Researcher: A loop methionine sits amid the site this antibody Fv is modelled to bind on YbgC, an acyl-CoA thioester hydrolase from Alphaproteobacteria.

The target is: MTHSHPVRVYYEDTDMAGIVYYANYLKFIERGRSEWVRGLGVDQAQMKATGGGVFAVRRVVADYRAPAVYDDLLEVRTRYLSHSGARLILHQAVLRGAKLLFEAEVTLVCISDAGRPIPLPERLVAEIGKNPPQEAE

The starting binder is: VH: QVQLVQSGAEVKKPGASVKVSCKASGYTSTGQALNWMRQAPGQGLEWMGWIVPMLGWIKYADKFQGRVTFTLDTSISTAYMELSRLRSDDTAVYYCARQVKINNKWSEYWGQGTLVTVSS VL: DVVMTQSPLSLPVTLGQPASISCRSSQSLVNSDGKRLVHWYLQKPGQSPQLLIYKVSNRASGVPDRFSGSGSGTDFTLKISRVEAEDVGVYYCMQVHKSTLTFGQGTKLEIK

Structure prediction before any mutation:
């Protein structure tokens, strides 16, 4: 199941010509991931506070296809791909209408305060198990 | 620090094409737009379009769509603007300009300009 | 599509006195976040244009404090608190809307 989160391109996201700086696509998809995790019933602030760790991005493989510009209304799509132990792999995309602007495969790792990998939160694993990954499109 | 050096003045006949170069030296960021402008004698500035050098993304101003082409040669840090089917009202100084963000502030560097004269 | 109209087009100023240049857009440039992309440039005699103010009110690197920018809606203003001889030239406002850039027609500042 693909989660969708709207993002408006603001002033601070762009250069003087109103073009989104390429690194800011990573901020957009981070917002999408945060909302996806919230929708699964996982409170990341409480998770950290109770010793359940934090998510860290280990790897991003990204394709930058077309520019986003100031005041665009974008759609951030997040789709679960797989997980193993501490590791979670997602597909994320940024669209304007039907047009794909950016996509990435994102590898997350749940890590402790000491910086060691720890298992994904049980609630997260349970919720993604209810909605197994769709076949590749 | 950042310098944009443009090719020299050109004289062209109507119907010809011109290709202006813009070579960057010094620190250059790869994600910001390079803009092309022109200024006819005694007139104001007119925007022609932009290119994002790292990604090759381009936008042309509507007025120039179909007559202007932006290209890059990244091996020599040089951008090109080619304007075809020249007419006398294309006589102008042509500028490239590039944005740079340093210490959380934006700066913009302009080339010295290239005079293109179109006369019969 | 968007027209930027500057006034005045010619601005004679006594050295040491303030100067003000206005720029009006034909339509609102305020985006959904209430912000605007309007920039100001100075072209000194015989030189390429140089950035003075970006994003309405931010001074570019190396620009003296006597320059300030403001504006909202359709109306934007560049102010010089005390004009110096080096400030002579043509001032342009420029707006960005949907990644398209439009310059005003220019204001020539002269010392009288």

Modeller: Every structure and binding effect here is a prediction, and none is an experimental finding. Numbering is sequential along each chain. Binder residues carry HC or LC, for heavy or light chain, and unprefixed residues are the target's. That methionine, M16, lies between the two chains. Each step is compared with the incumbent, the best design so far.

Researcher: Does HC Q99→E make a better or a worse binder?

Modeller: Neither; predicted binding stays comparable. This CDR-H3 residue still lies against D15 and M16, and its hydrogen bond to the M16 backbone is joined by one to the A17 backbone. However, it now puts a negative charge near D15, which may cancel the benefit.

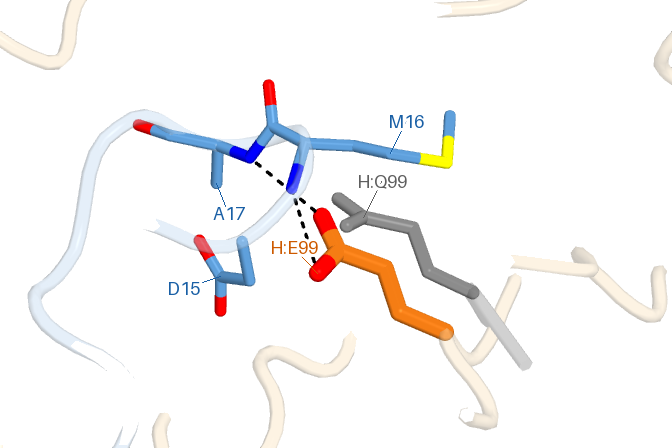
HC Q99→E beside D15, M16 and A17, with the old side chain gray, the new one orange and target residues blue. Each close-up shows one of several predicted models, with close polar atoms joined by dashes; the text follows the consensus of the predictions, so the two can differ.

Researcher: Is LC N31→H/S32→K/D33→N likely to make the binder stickier?

Modeller: No, it is predicted to be about as sticky. In CDR-L1, the histidine gains a hydrogen bond to D71, while the lysine loses serine's bonds to R8 and D71. The asparagine keeps only aspartate's bond to Y70. This edge of the interface seems to tolerate fewer contacts.

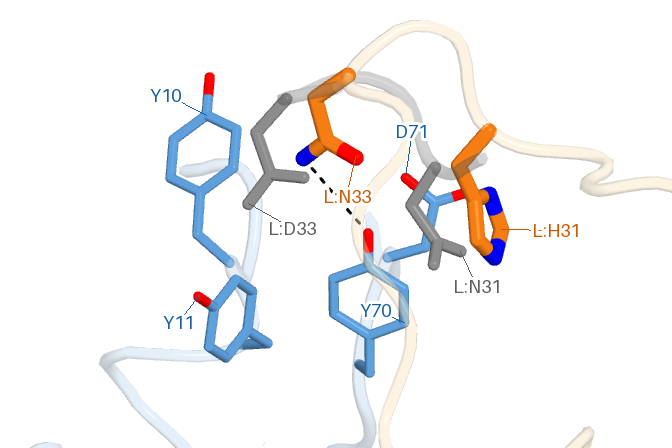
LC N31→H/D33→N with Y10, Y11, Y70 and D71.

Researcher: What happens to affinity with LC K35→G?

Modeller: Computed affinity holds steady. The CDR-L1 lysine rests against Y11 and bonds to Y70 through its own backbone. Glycine merely grazes Y11, so those contacts appear dispensable.

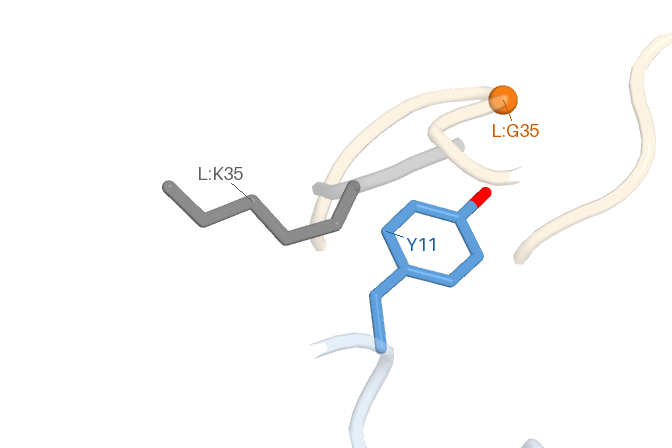
LC K35→G near Y11, with the old binder laid onto the new pose.

Researcher: Consider LC S32→Q. Does it raise, lower or preserve binding?

Modeller: It preserves predicted binding. Glutamine leans on R8 but gives up serine's hydrogen bonds to R8 and D71. Water competes for such polar groups, which may explain why losing the bonds again costs little.

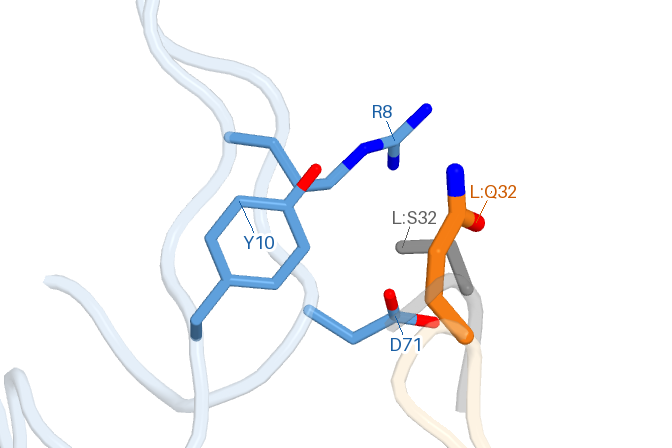
LC S32→Q with R8, Y10 and D71.

Researcher: My colleague thinks HC W57→L/HC W106→S/LC L37→K binds more poorly than the incumbent. Is that true?

Modeller: Yes, it is predicted to bind worse. In the incumbent, HC W57 in CDR-H2 covers Y64 through P67, HC W106 in CDR-H3 meets D15 and M16, and LC L37 in CDR-L1 touches Y70. The variant cannot be placed reliably, so its contacts are unknown. Lost hydrophobic surface is a plausible cause, but no single mutation can be blamed.

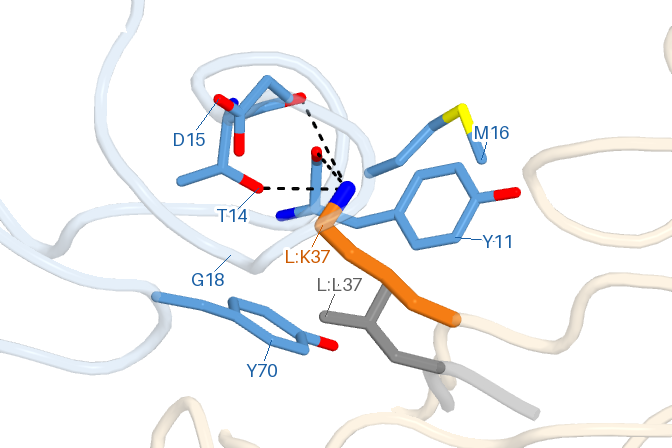
LC L37→K with Y11, T14, D15, M16, G18 and Y70.

Researcher: True or false: LC Y54→F would outperform the incumbent.

Modeller: False, they are expected to tie. Either ring at this framework position sits against M16, suggesting that the hydroxyl adds little.

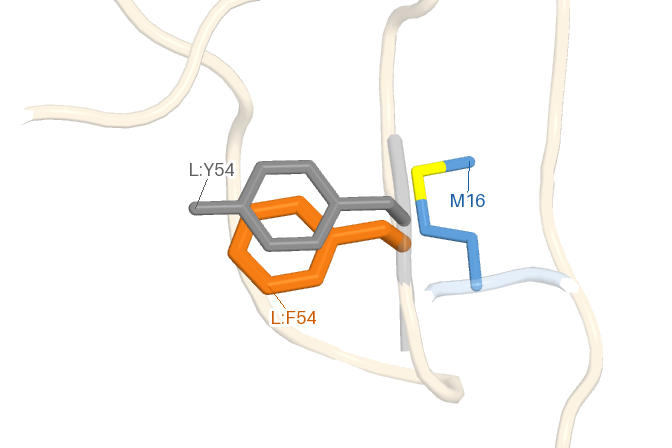
LC Y54→F beside M16.

Researcher: Is the binder better or worse with HC V100→F?

Modeller: Neither, according to the predictions. This CDR-H3 position has no lasting target contact with either side chain. The starting design remains the incumbent.

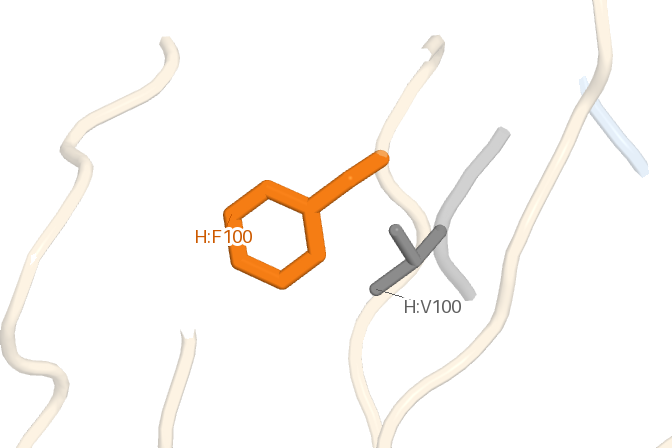
HC V100→F, with no target residue close enough to draw.

Researcher: Would HC L55→F make the binder stickier?

Modeller: Yes, it is predicted to be stickier. Leucine in CDR-H2 reaches only Y64, whereas phenylalanine meets both Y22 and Y64, and neighbouring HC M54 also settles against Y22. The broad ring probably suits this pair of tyrosines better than a branched aliphatic chain. This variant becomes the incumbent.

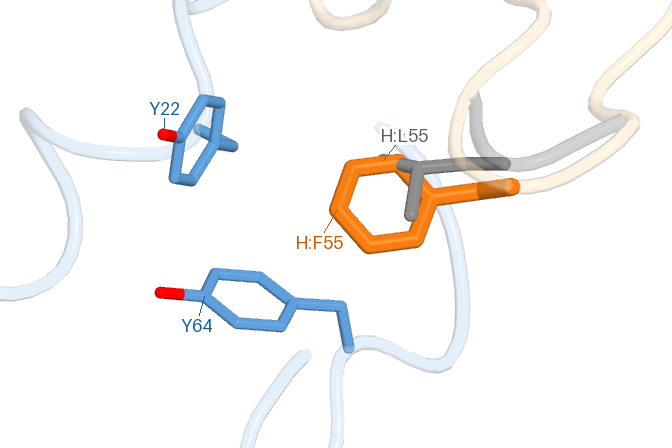
HC L55→F with Y22 and Y64.

Researcher: How does affinity respond when LC R36→S is introduced?

Modeller: Predicted affinity rises, and the mutation is carried forward. Arginine in CDR-L1 only brushes Y70, and serine only brushes Y11 and Y70. LC D33 also ends up near the like-charged E12, which would ordinarily be unfavorable. The contacts do not explain this gain.

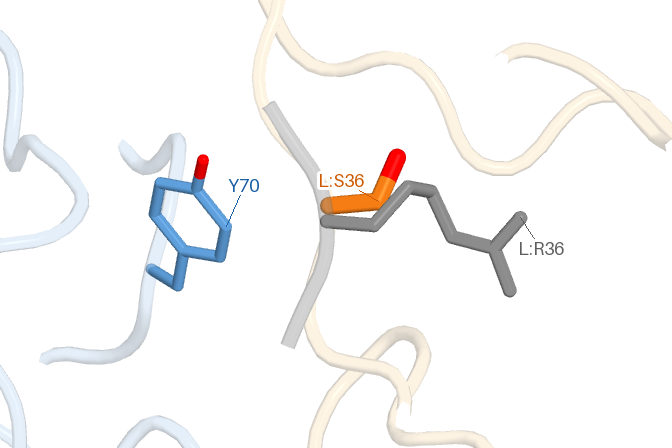
LC R36→S near Y70.

Researcher: Take HC S29→G. Is binding raised, lowered or preserved?

Modeller: Preserved, as modelled. The CDR-H1 serine hardly reaches Y21, so there seems little to lose when glycine drops that contact.

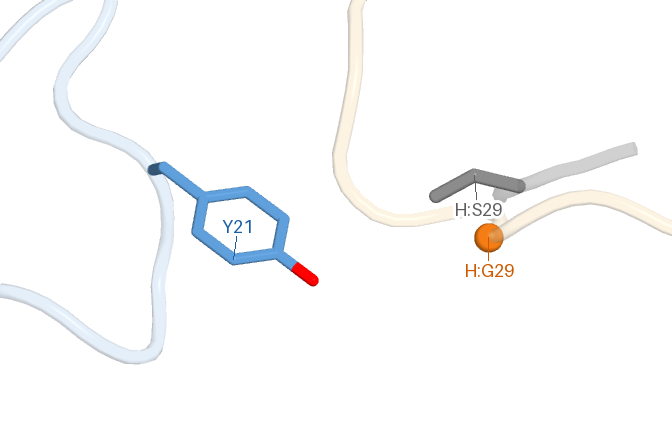
HC S29→G near Y21.

Researcher: Does HC S29→R bind more poorly than the incumbent, as my colleague suspects?

Modeller: No, computed binding is comparable. Despite its length, arginine turns serine's faint touch on Y21 into no stable contact at all. Serine stays.

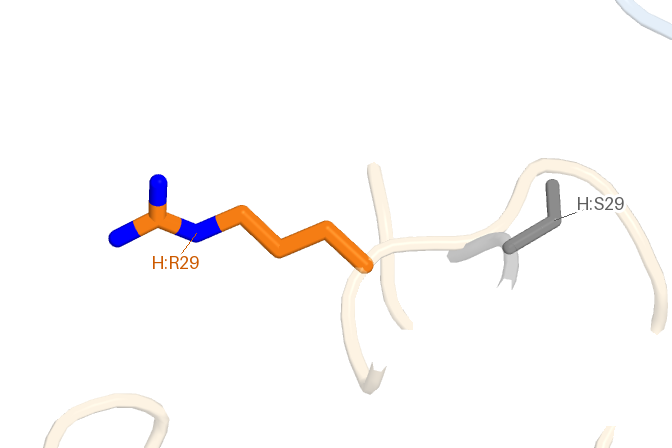
HC S29→R, with the old binder laid onto the new pose and no target residue close enough to draw.

Researcher: True or false: HC G31→S would beat the incumbent.

Modeller: False, the prediction is a tie. Glycine in CDR-H1 skims Y21, while serine fits against Y21 and Y22. The added contact brings no evident benefit, and glycine stays.

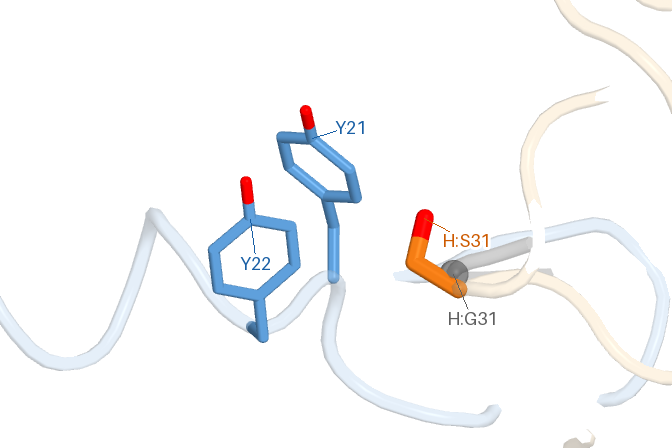
HC G31→S with Y21 and Y22.

Researcher: Does HC M54→N/LC D33→N/LC L37→F give a better or a worse binder?

Modeller: A far worse one, by prediction. In CDR-H2, asparagine loses methionine's contact with Y22. LC N33 keeps the bond to Y70 but loses the packing on Y10 and Y70 and the bond to the Y11 backbone. LC F37 reaches beyond Y70 to Y11, M16 and G18, possibly crowding that loop. Since LC D33→N appeared in an earlier tie, the other two mutations are likelier causes, though neither is isolated.

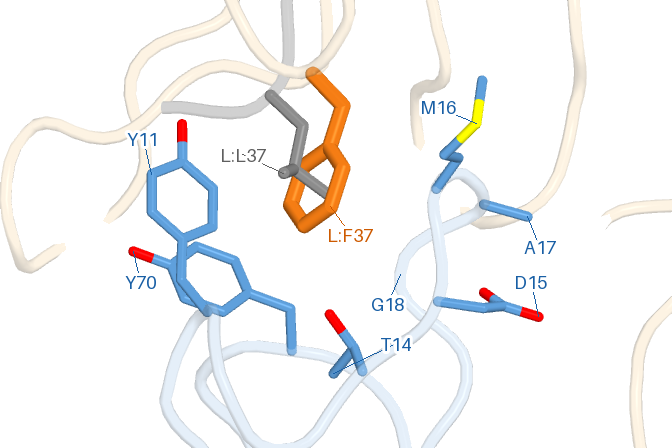
LC L37→F among Y11, Y70 and the loop from T14 to G18.

Researcher: Is LC N31→W/S32→E/S36→M likely to be stickier?

Modeller: No, it is predicted to be far less sticky. Tryptophan keeps asparagine's contacts with Y70 and D71, and methionine scarcely meets Y70. Glutamate lies against Y10, abandoning serine's contact with R8 and bonds to D71. Losing those bonds was tolerated earlier, so added bulk, added negative charge or removal of the favorable LC S36 may matter more. This step cannot separate them.

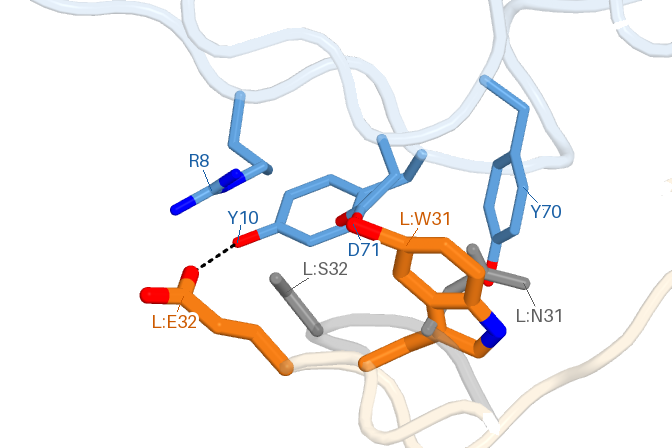
LC N31→W/S32→E with R8, Y10, Y70 and D71.

Researcher: What happens to affinity with HC Q32→H/HC A33→L/LC L101→E?

Modeller: Modelled affinity rises, and all three mutations join the incumbent. In CDR-H1, histidine keeps glutamine's packing on Y21 and adds a hydrogen bond to it. Leucine rests on A17, where alanine only grazed D15, A17 and I19. In CDR-L3, glutamate just reaches A17, where leucine had no steady contact. The new bond and fuller packing could explain the gain, but the credit belongs to the set.

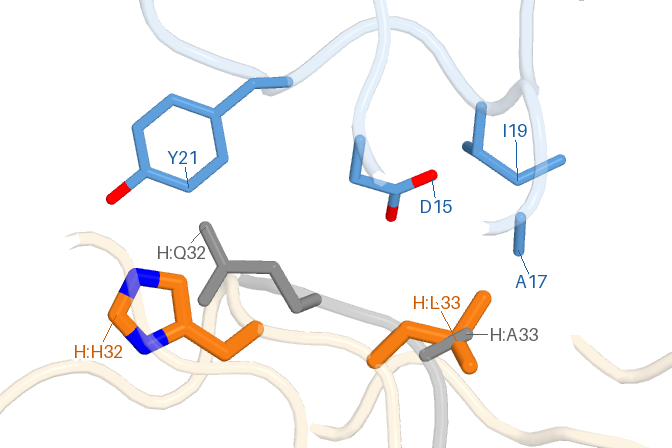
HC Q32→H/A33→L with D15, A17, I19 and Y21.

Researcher: Consider HC N103→D. Does it raise, lower or preserve binding?

Modeller: It is expected to preserve it. Neither side chain at this CDR-H3 position engages the target steadily, and the incumbent stands.

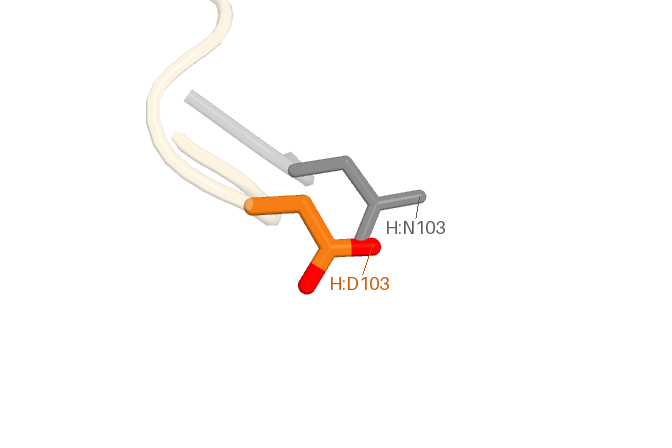
HC N103→D, with no target residue close enough to draw.

Researcher: Which design is best overall?

Modeller: The one carrying HC Q32→H/A33→L/L55→F and LC R36→S/L101→E. It is predicted to bind far better than the start, with moderate confidence in its interface.

Its sequence is: VH: QVQLVQSGAEVKKPGASVKVSCKASGYTSTGHLLNWMRQAPGQGLEWMGWIVPMFGWIKYADKFQGRVTFTLDTSISTAYMELSRLRSDDTAVYYCARQVKINNKWSEYWGQGTLVTVSS VL: DVVMTQSPLSLPVTLGQPASISCRSSQSLVNSDGKSLVHWYLQKPGQSPQLLIYKVSNRASGVPDRFSGSGSGTDFTLKISRVEAEDVGVYYCMQVHKSTETFGQGTKLEIK

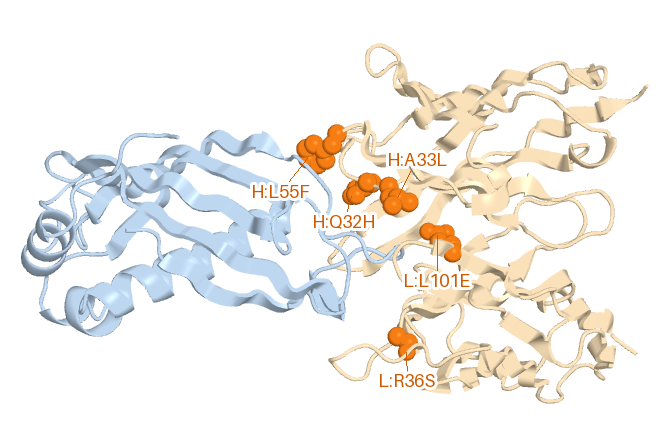
The whole final complex, with the target pale blue, the binder pale orange and side chains that differ from the start as orange spheres.

Researcher: What does this target want from a binder?

Modeller: The predictions favor enclosing M16 with hydrophobic side chains, here HC W106, LC L51 and an aromatic ring at LC 54, while HC Q99 and LC H39 hydrogen-bond to its backbone. On one flank they favor broad nonpolar surfaces: HC W50 on I19, HC M54 and HC F55 at the Y22–Y64 patch, and HC W57 along Y64 to P67. Of these, only the phenylalanine is supported by a single mutation. HC H32 bonding to Y21 and HC L33 against A17 are favored as a set with LC E101.

On the other flank, the best design meets Y11 and Y70 with hydrogen bonds from LC D33 and LC K55, keeps leucine at LC 37, and has serine rather than arginine at LC 36. The predictions disfavor the combinations that strip hydrophobic HC contacts while making LC 37 charged or larger, and the one that loads CDR-L1 with bulk and charge. They offer no reward for an acid beside D15, or for the mutations at outlying HC 29, HC 100 and HC 103.